The binder covers a mostly helical patch on a DUF7344 domain-containing protein from Haloplanus, where positive side chains surround small hydrophobic ones and histidines. No measured binding data enter this account; every structure and effect is predicted.

Target sequence: MTTSNVNRSGDTTSEGSGGNRHRTSEERVDAVFGVLSDARRRRTIRILQTREGSISVPALAETLAAREPGDPDPDRLVVSLQHVHLPKLETTGIVEYTSDRSGVQYGGGPLVERLLEQV

Starting binder, a 65-residue minibinder: PFNFNFKNLEEQEEQFKKAAEEAKKKGLSLSEVLDDFKEYLIETGKYDIDEDMENFIDFYFKYIA

Computed backbone of the complex, before any changes:
């Protein structure tokens, strides 16, 4: 079962497996790279990956403030998350809002996780 | 809804200031102003709007809050 290829446990017939079921795979890669180019978005993803559920946006902002240099104001981070970062993360499928939209959780997949290992 | 139509950096800052002041006077949420600004940036074809959006948020908190 050892292979030099990417993991072959593709029991889930998900996007990105060489098909053209969505936009081209190159466009999806470009979108993910763009999302991952920002340090705040990368920190957000790593925080969400370690959780077994959602986190409120204010609590996420407080967690980010504690981990970012410069000790940013959590209230400012809430606005930045809501209007800049979470929309981009949600559009690419990396995060998902809760049904009442008060919180977010990790929704990424193999492409995001593979690319995040490189940064 | 706010209209943005800036041609240079000086006009951008003046429009930010006017929009923030009007939102505060009218009791409108920052969210409404930011949604309009984001839509403007997207319509101008900008590839990366992160810096512009963060600059407006910083300006609002510094100038209004």
């Amino acid at each position: 079962m050892t292979t030099s290829n990417v993991n072959r446990s593709g029991d889930t017939t998900s996007e990105g497996s060489g098909g053209n079921r969505h936009r081209t795979s190159e466009e999806r890669v470009d979108a993910v790279f763009g999302v991952l180019s920002d340090a705040r978005r990368r920190r957000t993803i790593r925080i969400l990956q370690t959780r077994e559920g959602s986190i409120s946006v204010p609590a996420l902002a407080e967690t980010l403030a504690a981990r970012e240099p410069g000790d940013p104001d959590p209230d400012r981070l809430v606005v930045s998350l809501q209007h800049v970062h979470l929309p981009k993360l949600e559009t690419t499928g990396i995060v998902e809002y809760t049904s009442d939209r008060s919180g977010v959780q990790y929704g990424g997949g193999p492409l995001v996780e593979r690319l995040l290992e490189q940064v | 809804p706010f209209n943005f139509n800036f041609k240079n950096l000086e006009e951008q800052e003046e429009q930010f200031k006017k929009a923030a002041e009007e939102a505060k006077k009218k009791g409108l949420s920052l969210s409404e102003v930011l949604d309009d600004f984001k839509e403007y940036l997207i319509e101008t074809g900008k590839y990366d709007i992160d810096e512009d959006m963060e600059n407006f948020i910083d300006f609002y908190f510094k100038y209004i809050a």

The patch includes the target's Arg40 and Arg41 and a helical stretch from Asp75 to Lys88. The binder meets it with its second and third helices, while its first helix makes no lasting contact. Each variant is built from, and compared with, the baseline, meaning the best design so far. Swaps always refer to binder residues.

## Variant 1: Asp35 and Ile57

The modeled complex suggests that Asp35 to Leu with Ile57 to Tyr greatly loosens binding. In the baseline, Asp35 only grazes the target's His83, whereas Ile57, on the third helix, nestles against the target's Arg76, Val79 and Ser80. The variant cannot be placed reliably, so its contacts are unknown. A large tyrosine ring may crowd that space, though the swaps are not tested separately. The starting design remains the baseline.

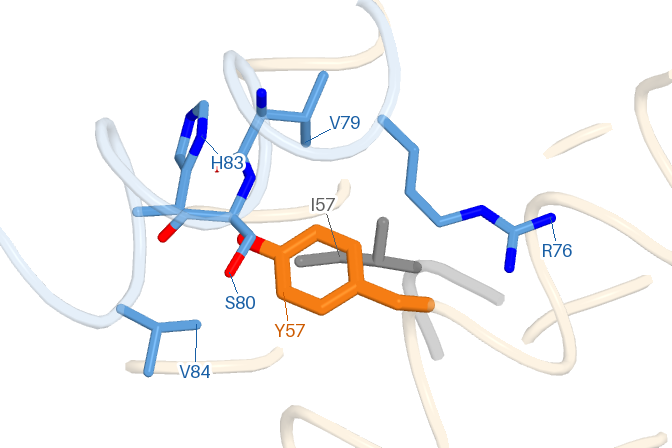
Ile57 to Tyr, overlaid on the earlier pose near target Arg76, Val79 and Ser80, with the old side chain gray, the new one orange and target residues blue. In every panel, a dashed line is a polar contact in that particular model; the text counts only contacts that most of the models share.

## Variant 2: Ser31 and Glu39

Introduced into the baseline, Ser31 to Asp and Glu39 to Arg produce a predicted gain in binding. Both lie on the second helix. Ser31 hydrogen-bonds to the target's His83; aspartate keeps that bond and also rests against the histidine. Position 39 stays clear of the target with either residue. A carboxylate is a good partner for a histidine's ring NH, so Asp31 is a plausible cause, but Arg39 could contribute indirectly. Both swaps carry forward.

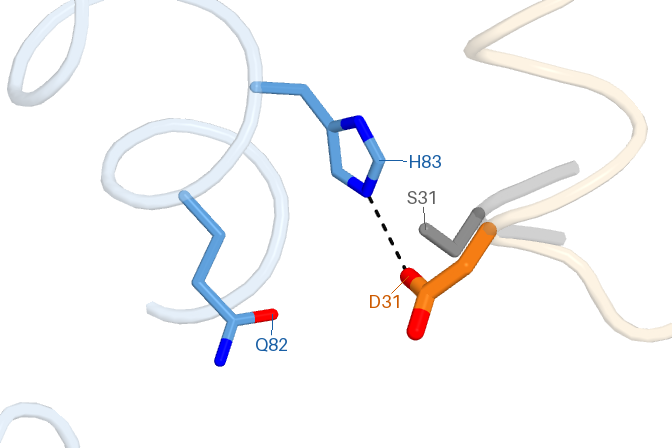
Ser31 to Asp, with target Gln82 and His83.

## Variant 3: Lys38 and Ile57

Put simply, Lys38 to Arg with Ile57 to Leu is expected to make the binder stick less tightly. Arginine preserves the hydrogen bond from Lys38, on the second helix, to the backbone of the target's His83. Leucine retains the contacts with the target's Arg76 and Val79 and touches Ser80, which Ile57 no longer does in this baseline. These contacts do not explain the loss; perhaps shape matters, since leucine branches farther from the backbone. Neither swap is kept.

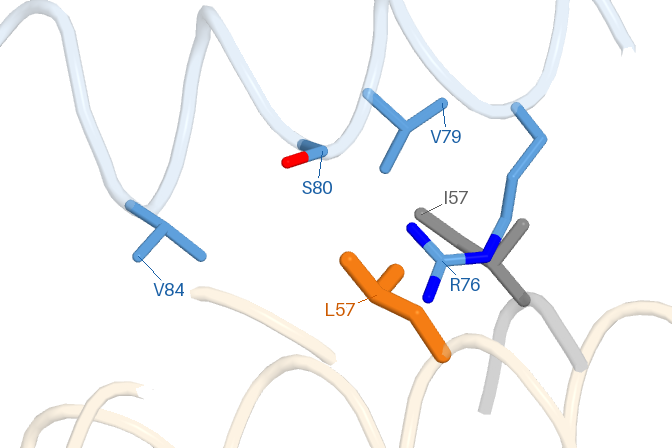
Ile57 to Leu, with target Arg76, Val79, Ser80 and Val84.

## Variant 4: Ala20 and Lys25

The variant carrying Ala20 to Val and Lys25 to Ala is predicted to enhance affinity. Both positions belong to the first helix and make no persistent contact with the target before or after. Any benefit is presumably indirect, perhaps through the binder's own packing. This becomes the baseline.

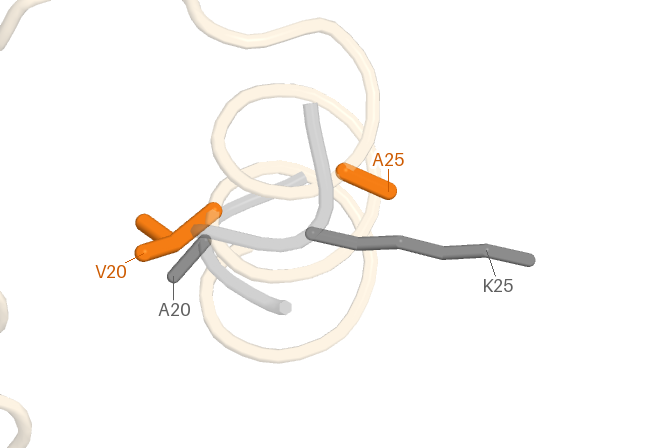
Ala20 to Val and Lys25 to Ala, with no target residue close enough to draw.

## Variant 5: Asp50, Met53, Asp58 and Phe61

With Asp50 to Asn, Met53 to Asp, Asp58 to Asn and Phe61 to Asn, the modeled interaction loses much of its strength. All sit on the third helix. In the baseline, Asp50 forms salt bridges with the target's Arg41 and Lys88, despite the like charge of target Asp38 nearby, and Asp58 pairs with target Arg76. Met53 covers target Val84, and Phe61 lies across target Asp75, Arg76 and Val79.

No dependable bound arrangement emerges for the variant. Neutral amides cannot form salt bridges, and short polar side chains cover hydrophobic surface poorly, so several losses may combine. The baseline stands.

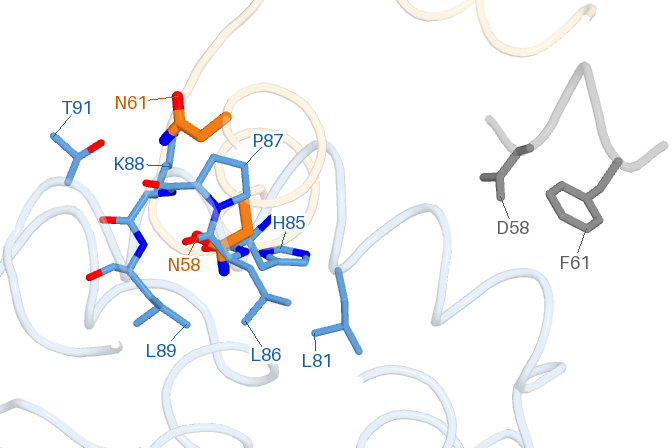
Phe61 to Asn and Asp58 to Asn, overlaid on the earlier pose, with target residues including His85, Pro87 and Lys88.

## Variant 6: Phe4 and Ile64

The modeled complex suggests that Phe4 to Leu with Ile64 to Phe tightens binding. Position 4 lies in the opening loop and position 64 at the end of the third helix. Old and new residues are all hydrophobic and none engages the target, so interface contacts leave the gain unexplained. Both swaps join the baseline.

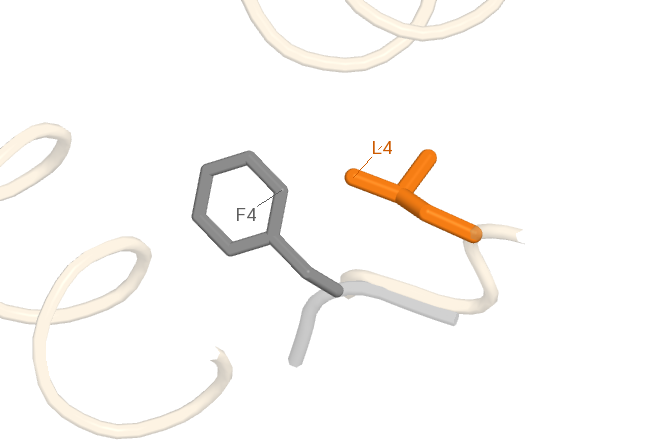
Phe4 to Leu, with the old binder overlaid on the new pose and no target residue in range.

## Variant 7: Leu34, Lys38, Asp50 and Glu54

Made together, Leu34 to Ser, Lys38 to Ile, Asp50 to Asn and Glu54 to Asp produce a large predicted loss in binding. In the baseline, Leu34 leans on the target's His83 from the second helix. Glu54, on the third, forms salt bridges with the target's Arg40 and Arg76 and hydrogen-bonds to its Ser80 and His85.

The variant's position is too uncertain to read. Asp54 keeps the charge but may fall short of those partners, while Ser34 offers less surface, Ile38 has no side-chain hydrogen-bond donor and Asn50 has no charge. No single swap can be blamed, and all are dropped.

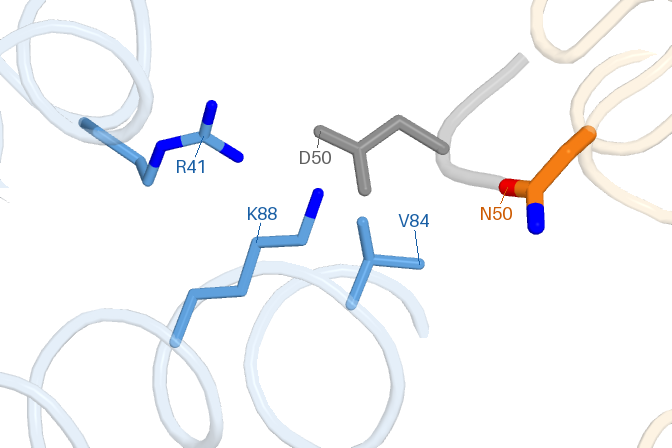
Asp50 to Asn, overlaid on the earlier pose, with target Arg41, Val84 and Lys88.

## Variant 8: Lys18, Val33, Asp35 and Phe59

Lys18 to Ala, Val33 to Ile, Asp35 to Ile and Phe59 to Val are expected to make the binder stick more tightly. Ile35 brushes the target's His83 just as aspartate does, and the other positions, spread across the three helices, stay off the target. A salt bridge from binder Asp48 to target Lys88 even disappears, so the contacts do not account for the gain. All four swaps carry forward. Since position 35 accepts a hydrophobic residue here, Tyr57 looks the likelier problem in variant 1.

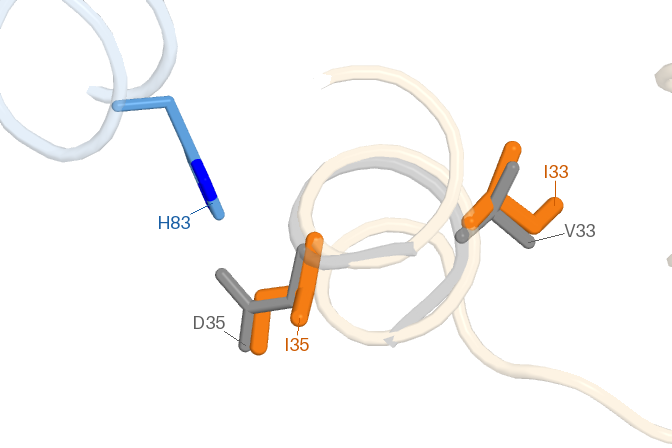
Asp35 to Ile and Val33 to Ile, with target His83.

## Variant 9: Met53, Glu54, Asp58 and Phe61

The combination of Met53 to Asn, Glu54 to Val, Asp58 to Gly and Phe61 to Trp is predicted to reduce affinity sharply, and it yields no trustworthy placement. It removes the acids that pair with the target's Arg40 and Arg76 and sets a polar group where methionine covers target Val84. Glycine may also weaken the helix, and tryptophan may fit poorly beside target Val79. The baseline is unchanged.

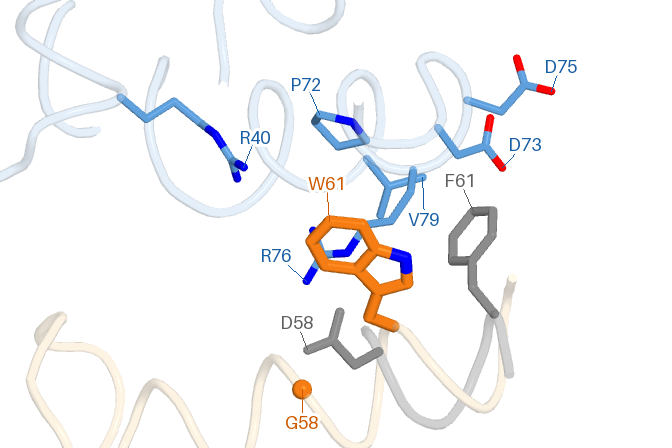
Phe61 to Trp and Asp58 to Gly, overlaid on the earlier pose, with target residues including Asp75, Arg76 and Val79.

## Variant 10: Leu34 and Phe61

With Leu34 to Lys and Phe61 to Met, the computed interaction becomes far weaker, and how the variant would sit is unresolved. Lysine brings charge where leucine meets the target's His83, on a surface already rich in positive residues. Methionine stays hydrophobic but lacks the flat ring that spans target Asp75, Arg76 and Val79. Either could matter, and neither is kept.

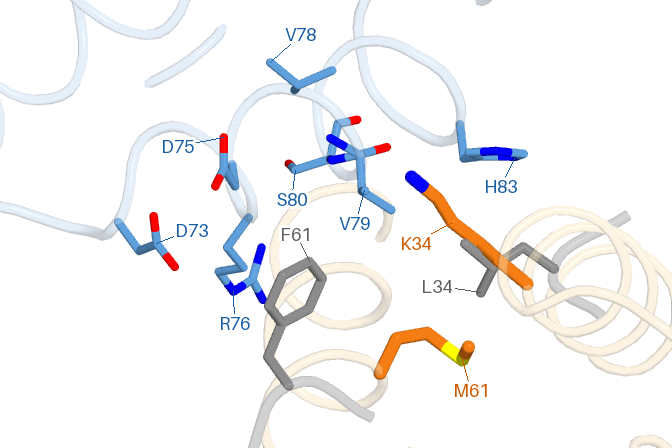
Phe61 to Met and Leu34 to Lys, overlaid on the earlier pose, with target residues including Arg76, Val79 and His83.

## Variant 11: Ile49 and Asn55

The modeled complex suggests that Ile49 to Val with Asn55 to Asp leaves binding about the same. Although both lie on the third helix, neither holds onto the target before or after. Extra negative charge seems to offer little without a partner. The baseline stays.

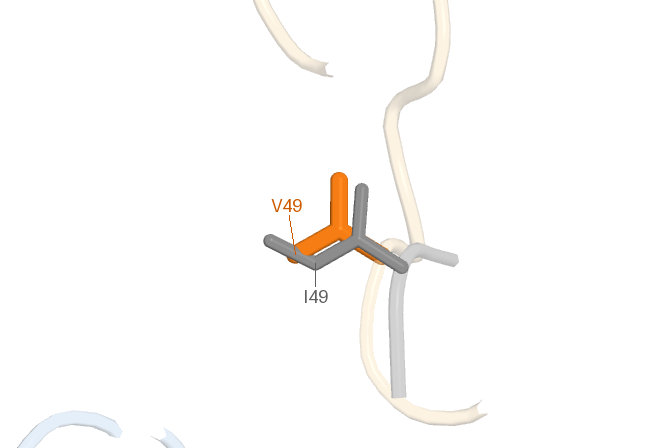
Ile49 to Val, with no target residue near enough to show.

## Variant 12: Lys7 and Asp36

Introduced into the baseline, Lys7 to Asn and Asp36 to Glu produce essentially no net change in predicted binding. These loop and second-helix positions remain polar and out of contact with the target, which probably explains their tolerance. The swaps are not retained.

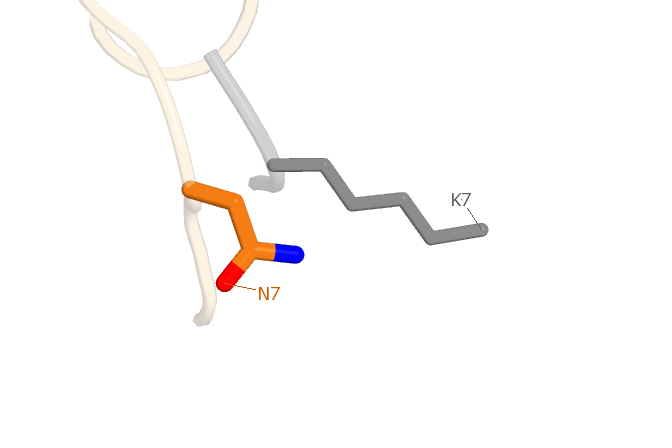
Lys7 to Asn, with no target residue in range.

## Variant 13: Leu34 and Lys38

Leu34 to Gln with Lys38 to Phe is expected to make the binder stick far less tightly. Both original residues engage the target's His83, and the variant has no credible bound position. Glutamine makes the leucine contact polar, and a phenyl ring cannot replace lysine's hydrogen bond to the target backbone. Loss of this shared grip is a reasonable inference. Both swaps are discarded.

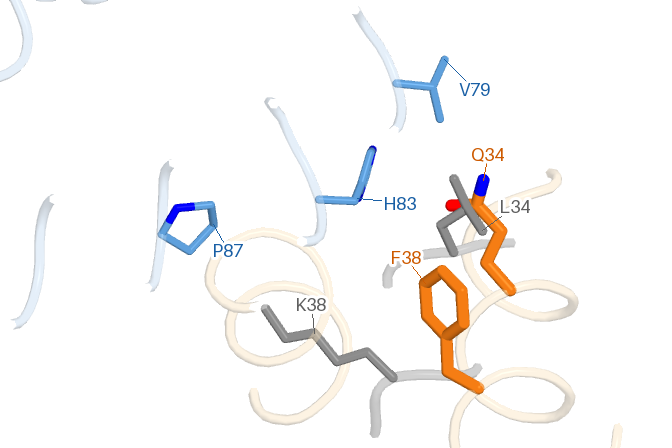
Leu34 to Gln and Lys38 to Phe, overlaid on the earlier pose, with target Val79, His83 and Pro87.

## Variant 14: Leu28 and Glu51

The variant carrying Leu28 to Met and Glu51 to Gln is predicted to be roughly neutral for affinity. Neither the loop position 28 nor the third-helix position 51 contacts the target consistently in either form. Unlike its acidic neighbor Asp50, Glu51 has no salt bridge with the target to lose. The baseline holds.

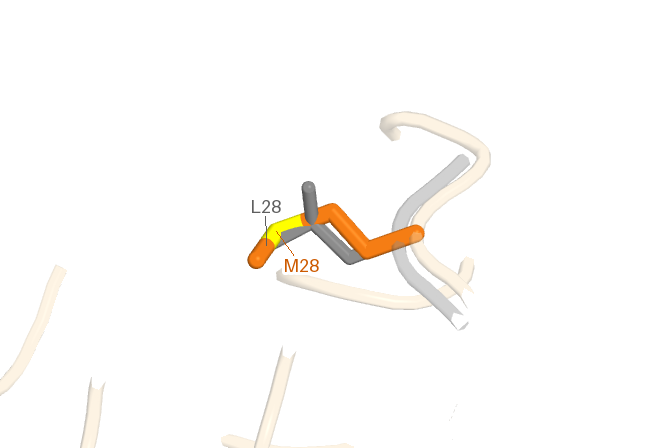
Leu28 to Met, with no target residue close enough to draw.

## Variant 15: Asn3 and Asn55

With Asn3 to His and Asn55 to Asp, the modeled interaction keeps about the strength of the baseline. Position 3, in the opening loop, stays away from the target, and Asp55 again finds no partner there. Neither swap carries forward.

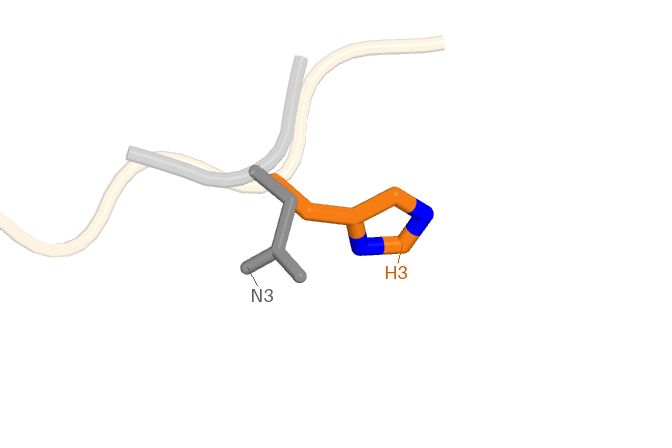
Asn3 to His, with no target residue nearby.

## Variant 16: Met53 and Ile57

The modeled complex suggests that Met53 to Gln with Ile57 to Thr greatly loosens binding, and the variant's placement is unreliable. In the baseline, these residues cover the target's Val84 and its Arg76 and Val79, respectively. Glutamine roughly keeps methionine's length and threonine keeps isoleucine's branching, but both are polar, suggesting that this area needs hydrophobic cover. Both swaps are dropped.

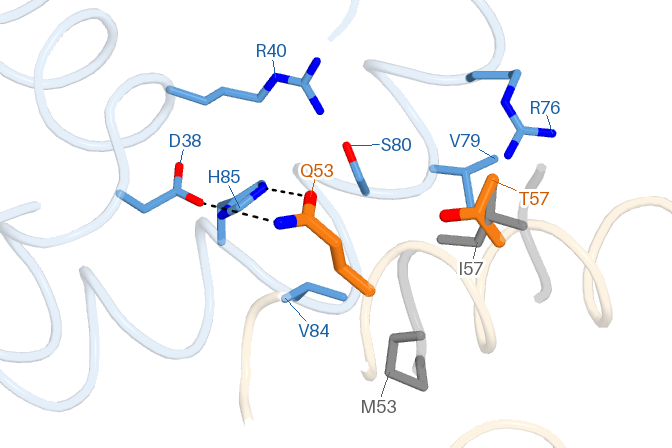
Ile57 to Thr and Met53 to Gln, overlaid on the earlier pose, with target residues including Arg76, Val79 and Val84.

## What this target wants

The best design is variant 8, which also carries the swaps from variants 2, 4 and 6. It is predicted to bind far better than the start, with a confidently modeled interface.

Final binder: PFNLNFKNLEEQEEQFKAAVEEAKAKGLSLDEILIDFKRYLIETGKYDIDEDMENFIDVYFKYFA

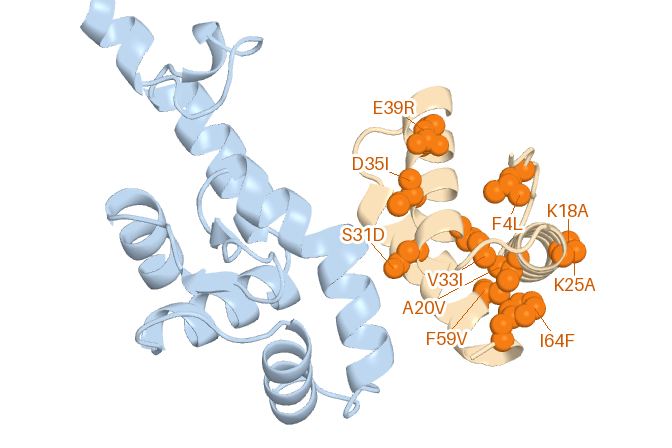
The final complex, with the target pale blue, the binder pale orange and side chains that differ from the start as orange spheres.

The predictions favor hydrophobic side chains over the target's valines: binder Leu30, Ile57 and Phe61 at Val79, and Met53 at Val84. Around these, they favor acids that reach positive partners: binder Asp50 for target Arg41 and Lys88, Glu54 for Arg40 and Arg76, and Asp58 for Arg76. The target's His83 is best served by binder Asp31 as a hydrogen-bond partner, Leu34 as a nonpolar neighbor and Lys38 as a donor to its backbone.

The predictions argue against making these hydrophobic positions polar, neutralizing or shortening the paired acids, and reshaping Ile57 or Phe61. Because swaps always come in groups, these preferences are inferences, and Leu30 is never varied. Positions outside the main contacts appear more forgiving and feature in every predicted gain, so they are the safer places to explore.